# Mutations in a nanobody against a bacterial tRNA deaminase

The target is tRNA-specific adenosine deaminase from Clostridiales bacterium.

Target sequence: MTDDITDEEKDIFFMKEALKEAKKSYKKDEVPVGAVLVKEGKIVARGHNNKENKNNPLGHAEIIAINKYCKKYNTWRLNDVTMYVTLEPCLMCSSILQQVRIARTVIAANDPKTGAMGSIININDIKSNHKICIEKGILLEESEELLKTFFKRLRDEKKRKKENI

Starting nanobody, numbered sequentially along the chain: EVQLVESGGGLVQPGGSLTLSCAASGFTVSDAGMAWYRQAPGKKRELVAGIRLSGSTIYADSVKGRFTISRDNAKNSVYLQMNSLRAEDTAVYYCAALYFDEEEGILSLYWGQGTLVTVSS

Co-folded model of the target and the binder:
Amino acid sequence: MTDDITDEEKDIFFMKEALKEAKKSYKKDEVPVGAVLVKEGKIVARGHNNKENKNNPLGHAEIIAINKYCKKYNTWRLNDVTMYVTLEPCLMCSSILQQVRIARTVIAANDPKTGAMGSIININDIKSNHKICIEKGILLEESEELLKTFFKRLRDEKKRKKENI
Amino acid sequence: EVQLVESGGGLVQPGGSLTLSCAASGFTVSDAGMAWYRQAPGKKRELVAGIRLSGSTIYADSVKGRFTISRDNAKNSVYLQMNSLRAEDTAVYYCAALYFDEEEGILSLYWGQGTLVTVSS
């Protein structure tokens, strides 16, 4: 293992890349969640939330990134892959991450309402043949600010529509 | 091709000063995280000082207030100013770069060959 400061700097860099993906969702009026998959220092897939615009309940950043990886590399296993994701995965996404045997998941912001990697439940506490290395808090404030800004905009737009009718 | 070449090591008395230089080629130092590490005989390589990708600096507790890392973009170089040197600072000093290749999508760590600093009476 290299020095701890180098590993932290790599995590910060890749989380910034996940935040760039989240901003793509923001621009599409989607909840701004982004994800990148990394293998041996290389970004091997990217995804951002795209549920509303596609009427796709599977349009979560995590699932989009996983599907892109699996298609590109002709596999369904992510044993040696790390996911960087801007918001704590829900139970659906956490279950998929466990199923594909993801090695490590790095999370920026917690999701107290639906998060399944430490908030409402921890997927690692459910009996299975795979445990995920979960790390939290990388660029937390940046991710929270993006989410707060998005939901404020959404509330303001709803207010304007009521007032203009 | 990425290369890091250290210079400026040598023999110095306790309490003395020394400046290490790291000349970089194959990338621009302002686009990378840059750091100095050191390794004393029989010990693990340890972080001494760094300039993060964000531009902020970090120092090992053992060198705070005595060492200063700096970057000269015009010379594409990184420096370590070492003041108030102690025997415990004796080590081989390595320059390291954390650089993202946007075309390949790869974040890589590169090392120089090292320069020896000996602090003795």

The structures, and each verdict on whether binding strengthens, weakens or holds, are computed rather than measured.

## 1. Ile106 to Thr

Mutating Ile106 to Thr in the binder's CDR3 lowers predicted affinity, so the starting design remains the baseline. Isoleucine rests against target Lys42, whereas the threonine candidate cannot be placed reliably on the target. The smaller, more polar side chain probably offers less surface to the hydrocarbon stem of that lysine.

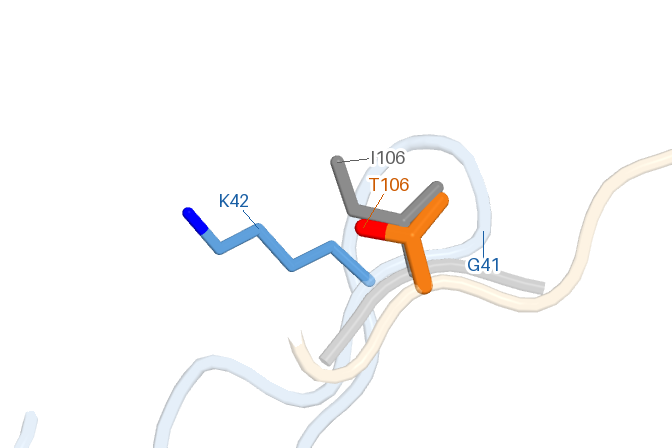
Ile106 to Thr beside target Gly41 and Lys42, with the old side chain gray, the new one orange and target residues blue. The close-ups each come from a single predicted structure, whose polar contacts are dashed; the text goes by what most predictions agree on, which may be fewer bonds.

## 2. Leu98 to Gly

With Leu98 to Gly, also in CDR3, predicted affinity falls sharply. The baseline leucine lies against Glu9 and Lys10 on a target helix, and without it no dependable binding arrangement emerges. Glycine removes the side chain that makes these contacts and may also loosen the loop.

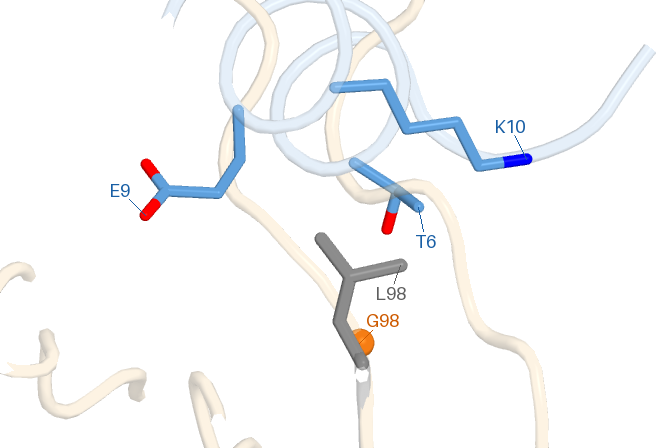
Leu98 to Gly, overlaid on the baseline pose, with target Thr6, Glu9 and Lys10.

## 3. Leu98 to Asp

The candidate carrying Leu98 to Asp ranks far lower than the baseline. Its position on the target is uncertain. Aspartate could in principle pair with target Lys10, but it gives up leucine's nonpolar surface and brings a negative charge near target Glu9, a likely poor trade.

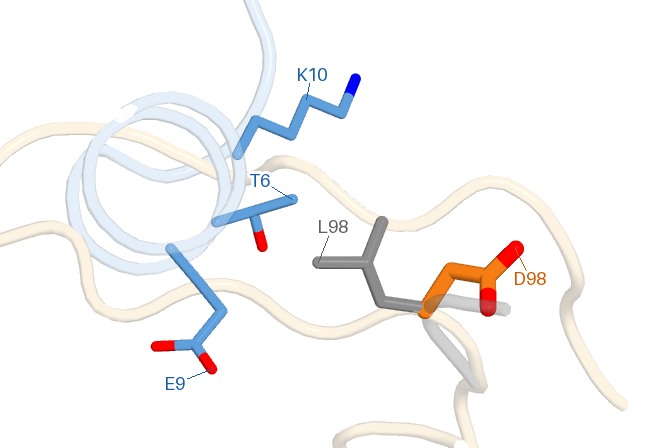
Leu98 to Asp, superimposed on the baseline pose, with target Thr6, Glu9 and Lys10.

## 4. Leu98 to Phe

Changing Leu98 to Phe causes a large drop in predicted affinity. No well-defined complex results, although the side chain is still hydrophobic. Together, the substitutions at this position suggest that the space beside target Glu9 and Lys10 selects for size and shape as well as nonpolar character.

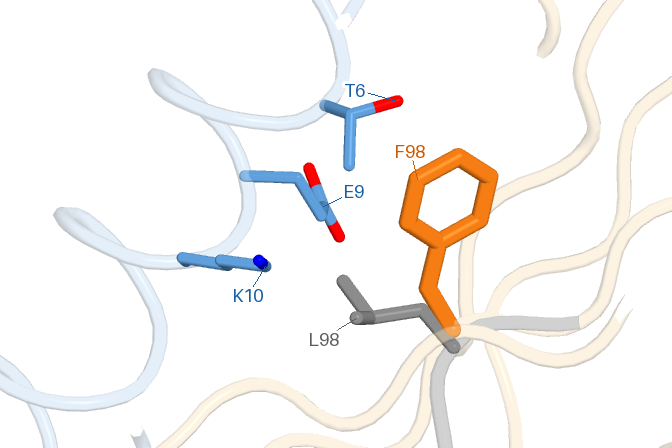
Leu98 to Phe, laid onto the baseline pose, near target Thr6, Glu9 and Lys10.

## 5. Ile106 to Arg

Predicted affinity rises with Ile106 to Arg, and this candidate becomes the baseline. Arginine keeps the packing against target Lys42 and adds a hydrogen bond to the backbone of target Glu40, which apparently outweighs having two positive charges close together. In CDR2, binder Arg52 gains a salt bridge to target Glu9, while binder Leu53 stops packing against that glutamate.

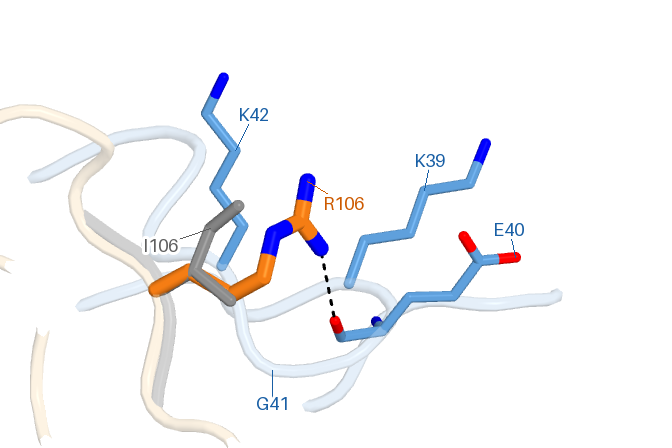
Ile106 to Arg with target Lys39, Glu40, Gly41 and Lys42.

## 6. Leu109 to Asp

Leu109 to Asp, late in CDR3, ranks far below the new baseline. The leucine sits against target Thr6, and the aspartate candidate has no trustworthy bound structure. A carboxylate is costly to take out of water, which may make it a poor substitute in this packing role.

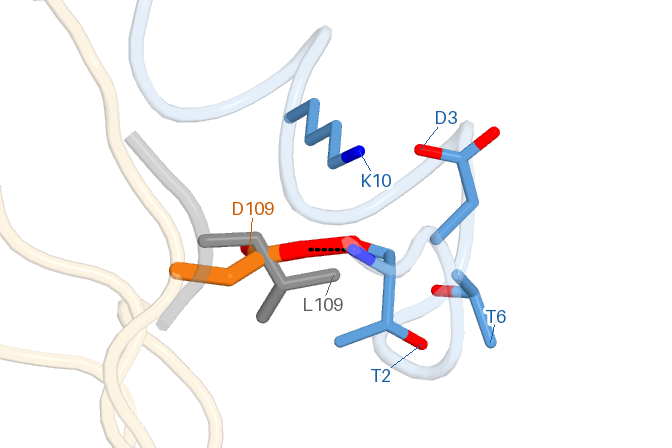
Leu109 to Asp with target Thr2, Asp3, Thr6 and Lys10.

## 7. Phe100 to Leu

Mutating Phe100 to Leu in CDR3 leaves predicted affinity about the same, and the baseline keeps phenylalanine. The ring contacts target Phe13 and Ile43, whereas leucine meets target Glu17 in a shifted pose. Binder Leu53 picks up target Lys16, binder Leu98 trades target Lys10 for Phe13, and binder Leu109 leaves target Thr6. These gains and losses appear to cancel.

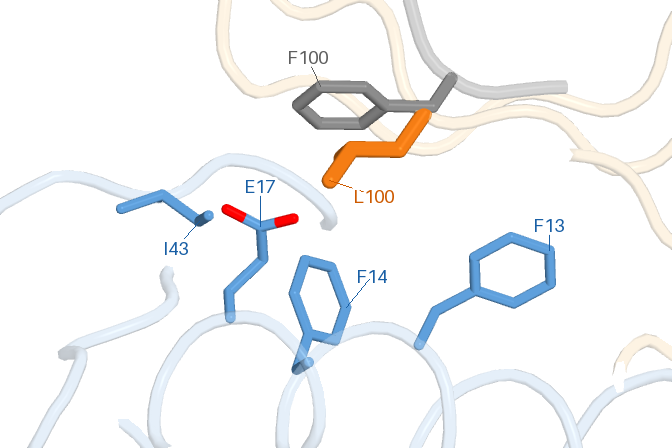
Phe100 to Leu with target Phe13, Phe14, Glu17 and Ile43.

## 8. Leu53 to Lys

When Leu53 is mutated to Lys in CDR2, predicted affinity falls steeply. In the baseline, this leucine leans on target Phe13 and makes a backbone hydrogen bond to target Glu9. The lysine candidate settles into no reliable orientation. A long, charged side chain may be hard to accommodate here, even with a glutamate nearby.

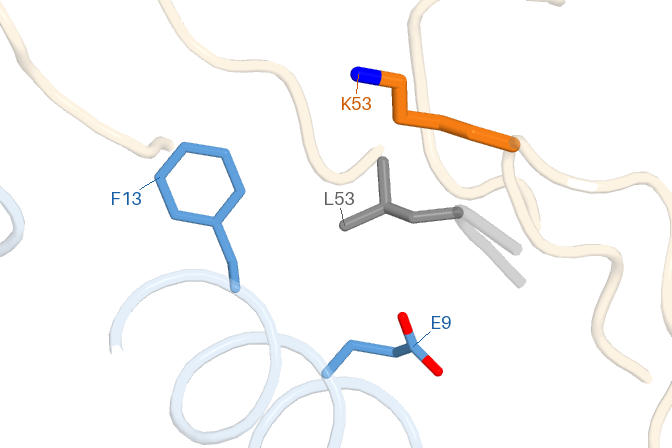
Leu53 to Lys with target Glu9 and Phe13.

## 9. Leu107 to Trp

The CDR3 mutation Leu107 to Trp ranks much lower than the baseline. Leucine nestles among target Lys10, Phe13 and Phe14 while its backbone hydrogen-bonds to that of target Gly41. With tryptophan, the complex is poorly defined. The indole is probably too bulky for this niche and could also disturb the backbone pairing.

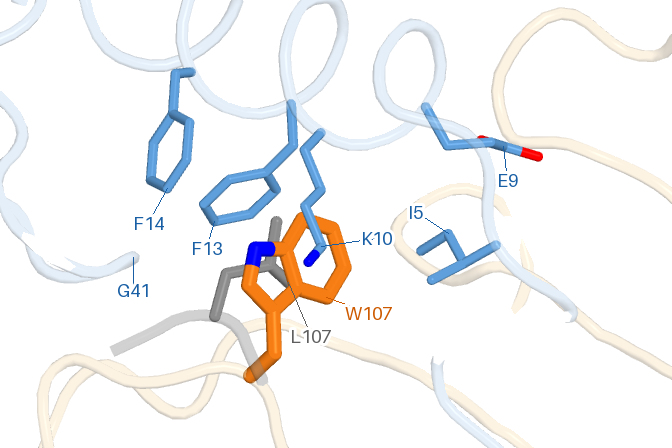
Leu107 to Trp with target Ile5, Glu9, Lys10, Phe13, Phe14 and Gly41.

## 10. Gly105 to Tyr and Arg106 to Tyr

Combining Gly105 to Tyr with Arg106 to Tyr greatly reduces predicted affinity. In the baseline CDR3, Gly105 pairs backbone to backbone with target Ile43, and Arg106 engages target Glu40 and Lys42. The candidate yields no credible placement. Adjacent aromatic rings may crowd this close approach, but neither mutation can be blamed individually.

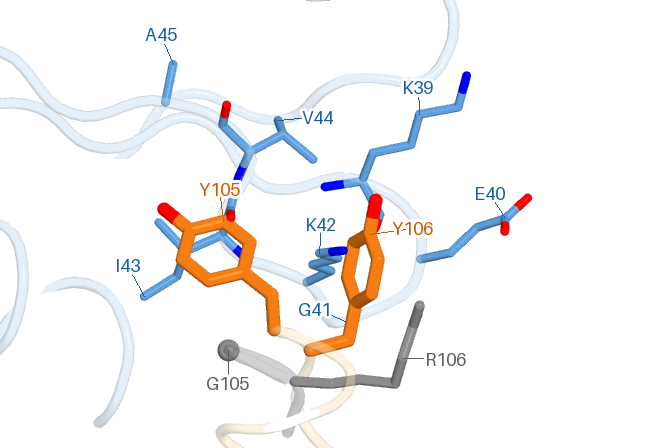
Gly105 to Tyr and Arg106 to Tyr, overlaid on the baseline pose, with target residues Lys39 through Ala45.

## 11. Glu104 to Leu

Predicted affinity falls with Glu104 to Leu in CDR3. Both the old and new residues only graze target Lys42, so the contacts do not explain the result. One possibility is that the glutamate's charge helps to offset that of target Lys42 and binder Arg106.

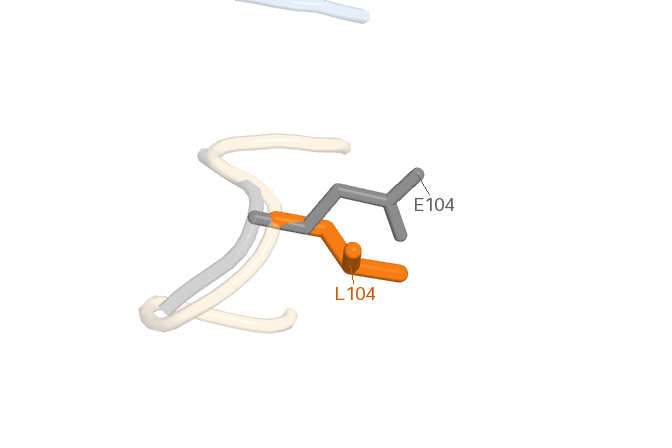
Glu104 to Leu, with no target residue near enough to be drawn.

## 12. Arg52 to Tyr and Arg106 to Gly

The candidate with Arg52 to Tyr and Arg106 to Gly ranks far lower. Its bound geometry is unresolved. Tyrosine cannot reproduce the salt bridge from binder Arg52 to target Glu9, and glycine has no side chain to reach target Glu40 or Lys42. Either loss could matter, and their shares cannot be separated.

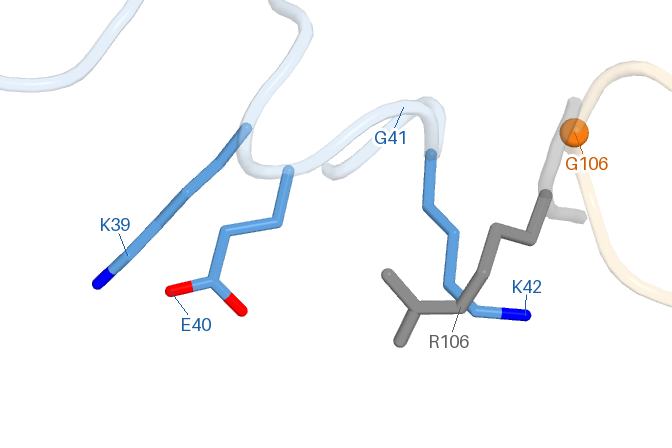
Arg106 to Gly with target Lys39, Glu40, Gly41 and Lys42.

## 13. Leu53 to Asn and Gly105 to Thr

Leu53 to Asn together with Gly105 to Thr ranks about level with the baseline, and neither is carried forward. Asparagine loses leucine's contacts with target Glu9 and Phe13 and finds no lasting replacement. Threonine retains the backbone pairing with target Ile43 and adds a further hydrogen bond to that residue's backbone.

Elsewhere, binder Glu104 gains a backbone hydrogen bond to target Lys42, and binder Arg52 no longer packs against target Glu9. Gains in CDR3 may be compensating for losses in CDR2.

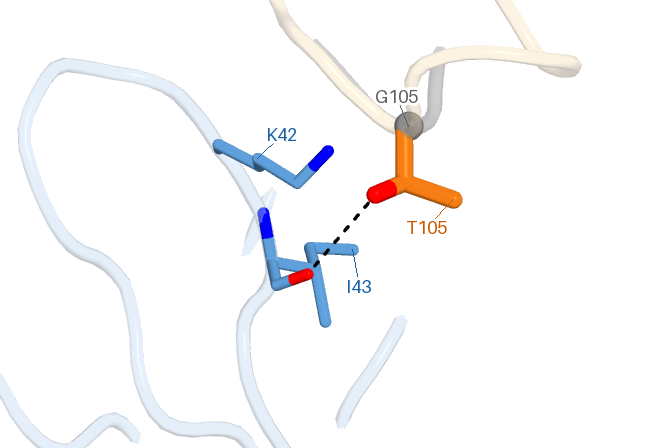
Gly105 to Thr with target Lys42 and Ile43.

## 14. Gly33 to Ala

Mutating Gly33 to Ala in CDR1 raises predicted affinity, and Ala33 joins Arg106 in the baseline. Glycine has no consistent contact with the target, and alanine only brushes target Glu9, while binder Arg52 loses its salt bridge to that residue. These contacts alone do not account for the gain. The methyl group may fill a small gap or steady the backbone.

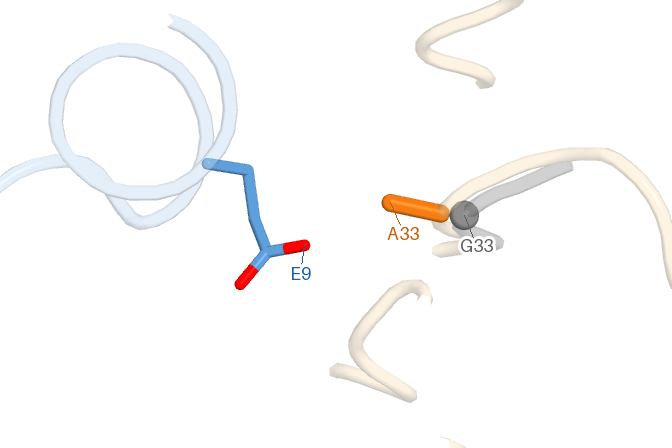
Gly33 to Ala with target Glu9.

## 15. Arg52 to Lys and Phe100 to Leu

With Arg52 to Lys and Phe100 to Leu, the candidate ranks higher and becomes the baseline. Where arginine lies against target Ile5 and Glu9, lysine keeps the Glu9 contact and forms a salt bridge with target Glu8. Leucine preserves phenylalanine's contact with target Phe13 but exchanges target Ile43 for Glu17.

The surrounding interface also adjusts. Binder Ala33 now rests on target Glu9, and target Ile5 meets binder Ala35 in place of Leu47 and Ile58. Framework Tyr37 moves its hydrogen bond from target Thr6 to the backbone of Ile5. Phe100 to Leu alone is neutral on an earlier baseline, so the gain may come from Lys52 or from the combination in the presence of Ala33.

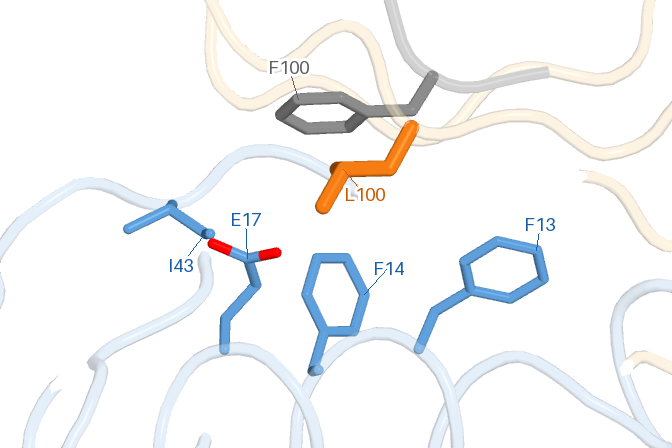
Phe100 to Leu with target Phe13, Phe14, Glu17 and Ile43.

## The resulting design and the target's preferences

Candidate 15 is the best overall and ranks far above the starting nanobody. It carries Gly33 to Ala, Arg52 to Lys, Phe100 to Leu and Ile106 to Arg, and its interface is modelled with confidence.

Final sequence: EVQLVESGGGLVQPGGSLTLSCAASGFTVSDAAMAWYRQAPGKKRELVAGIKLSGSTIYADSVKGRFTISRDNAKNSVYLQMNSLRAEDTAVYYCAALYLDEEEGRLSLYWGQGTLVTVSS

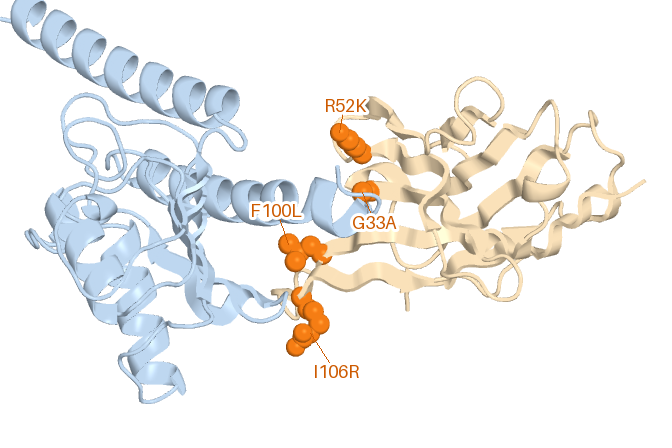
The whole final complex, with the target pale blue, the binder pale orange and the side chains that differ from the start as orange spheres.

The predictions favor medium-sized aliphatic side chains around target Phe13, which binder Leu53, Leu98, Leu100 and Leu107 all touch in the final model. Leucine is preferred over every alternative tried at 98 and 107, while position 100 accepts leucine or phenylalanine. Binder Ala33 also fits against this helix, and joins Ala35 and Tyr37 in covering target Ile5.

Charged residues appear most useful where they can reach a polar partner. Binder Lys52 pairs with target Glu8, binder Glu102 with target Lys20, and binder Arg106 with the backbone of target Glu40. The backbone of binder positions 105 and 107 is best left free to pair with target Ile43 and Gly41.

On the binder, the predictions argue against glycine or aspartate at 98, aromatic bulk at 98 or 107, lysine at 53, aspartate at 109, leucine at 104 and threonine at 106. They also disfavor tyrosines at both 105 and 106, and Tyr52 combined with Gly106, although those mutations are assessed only in pairs.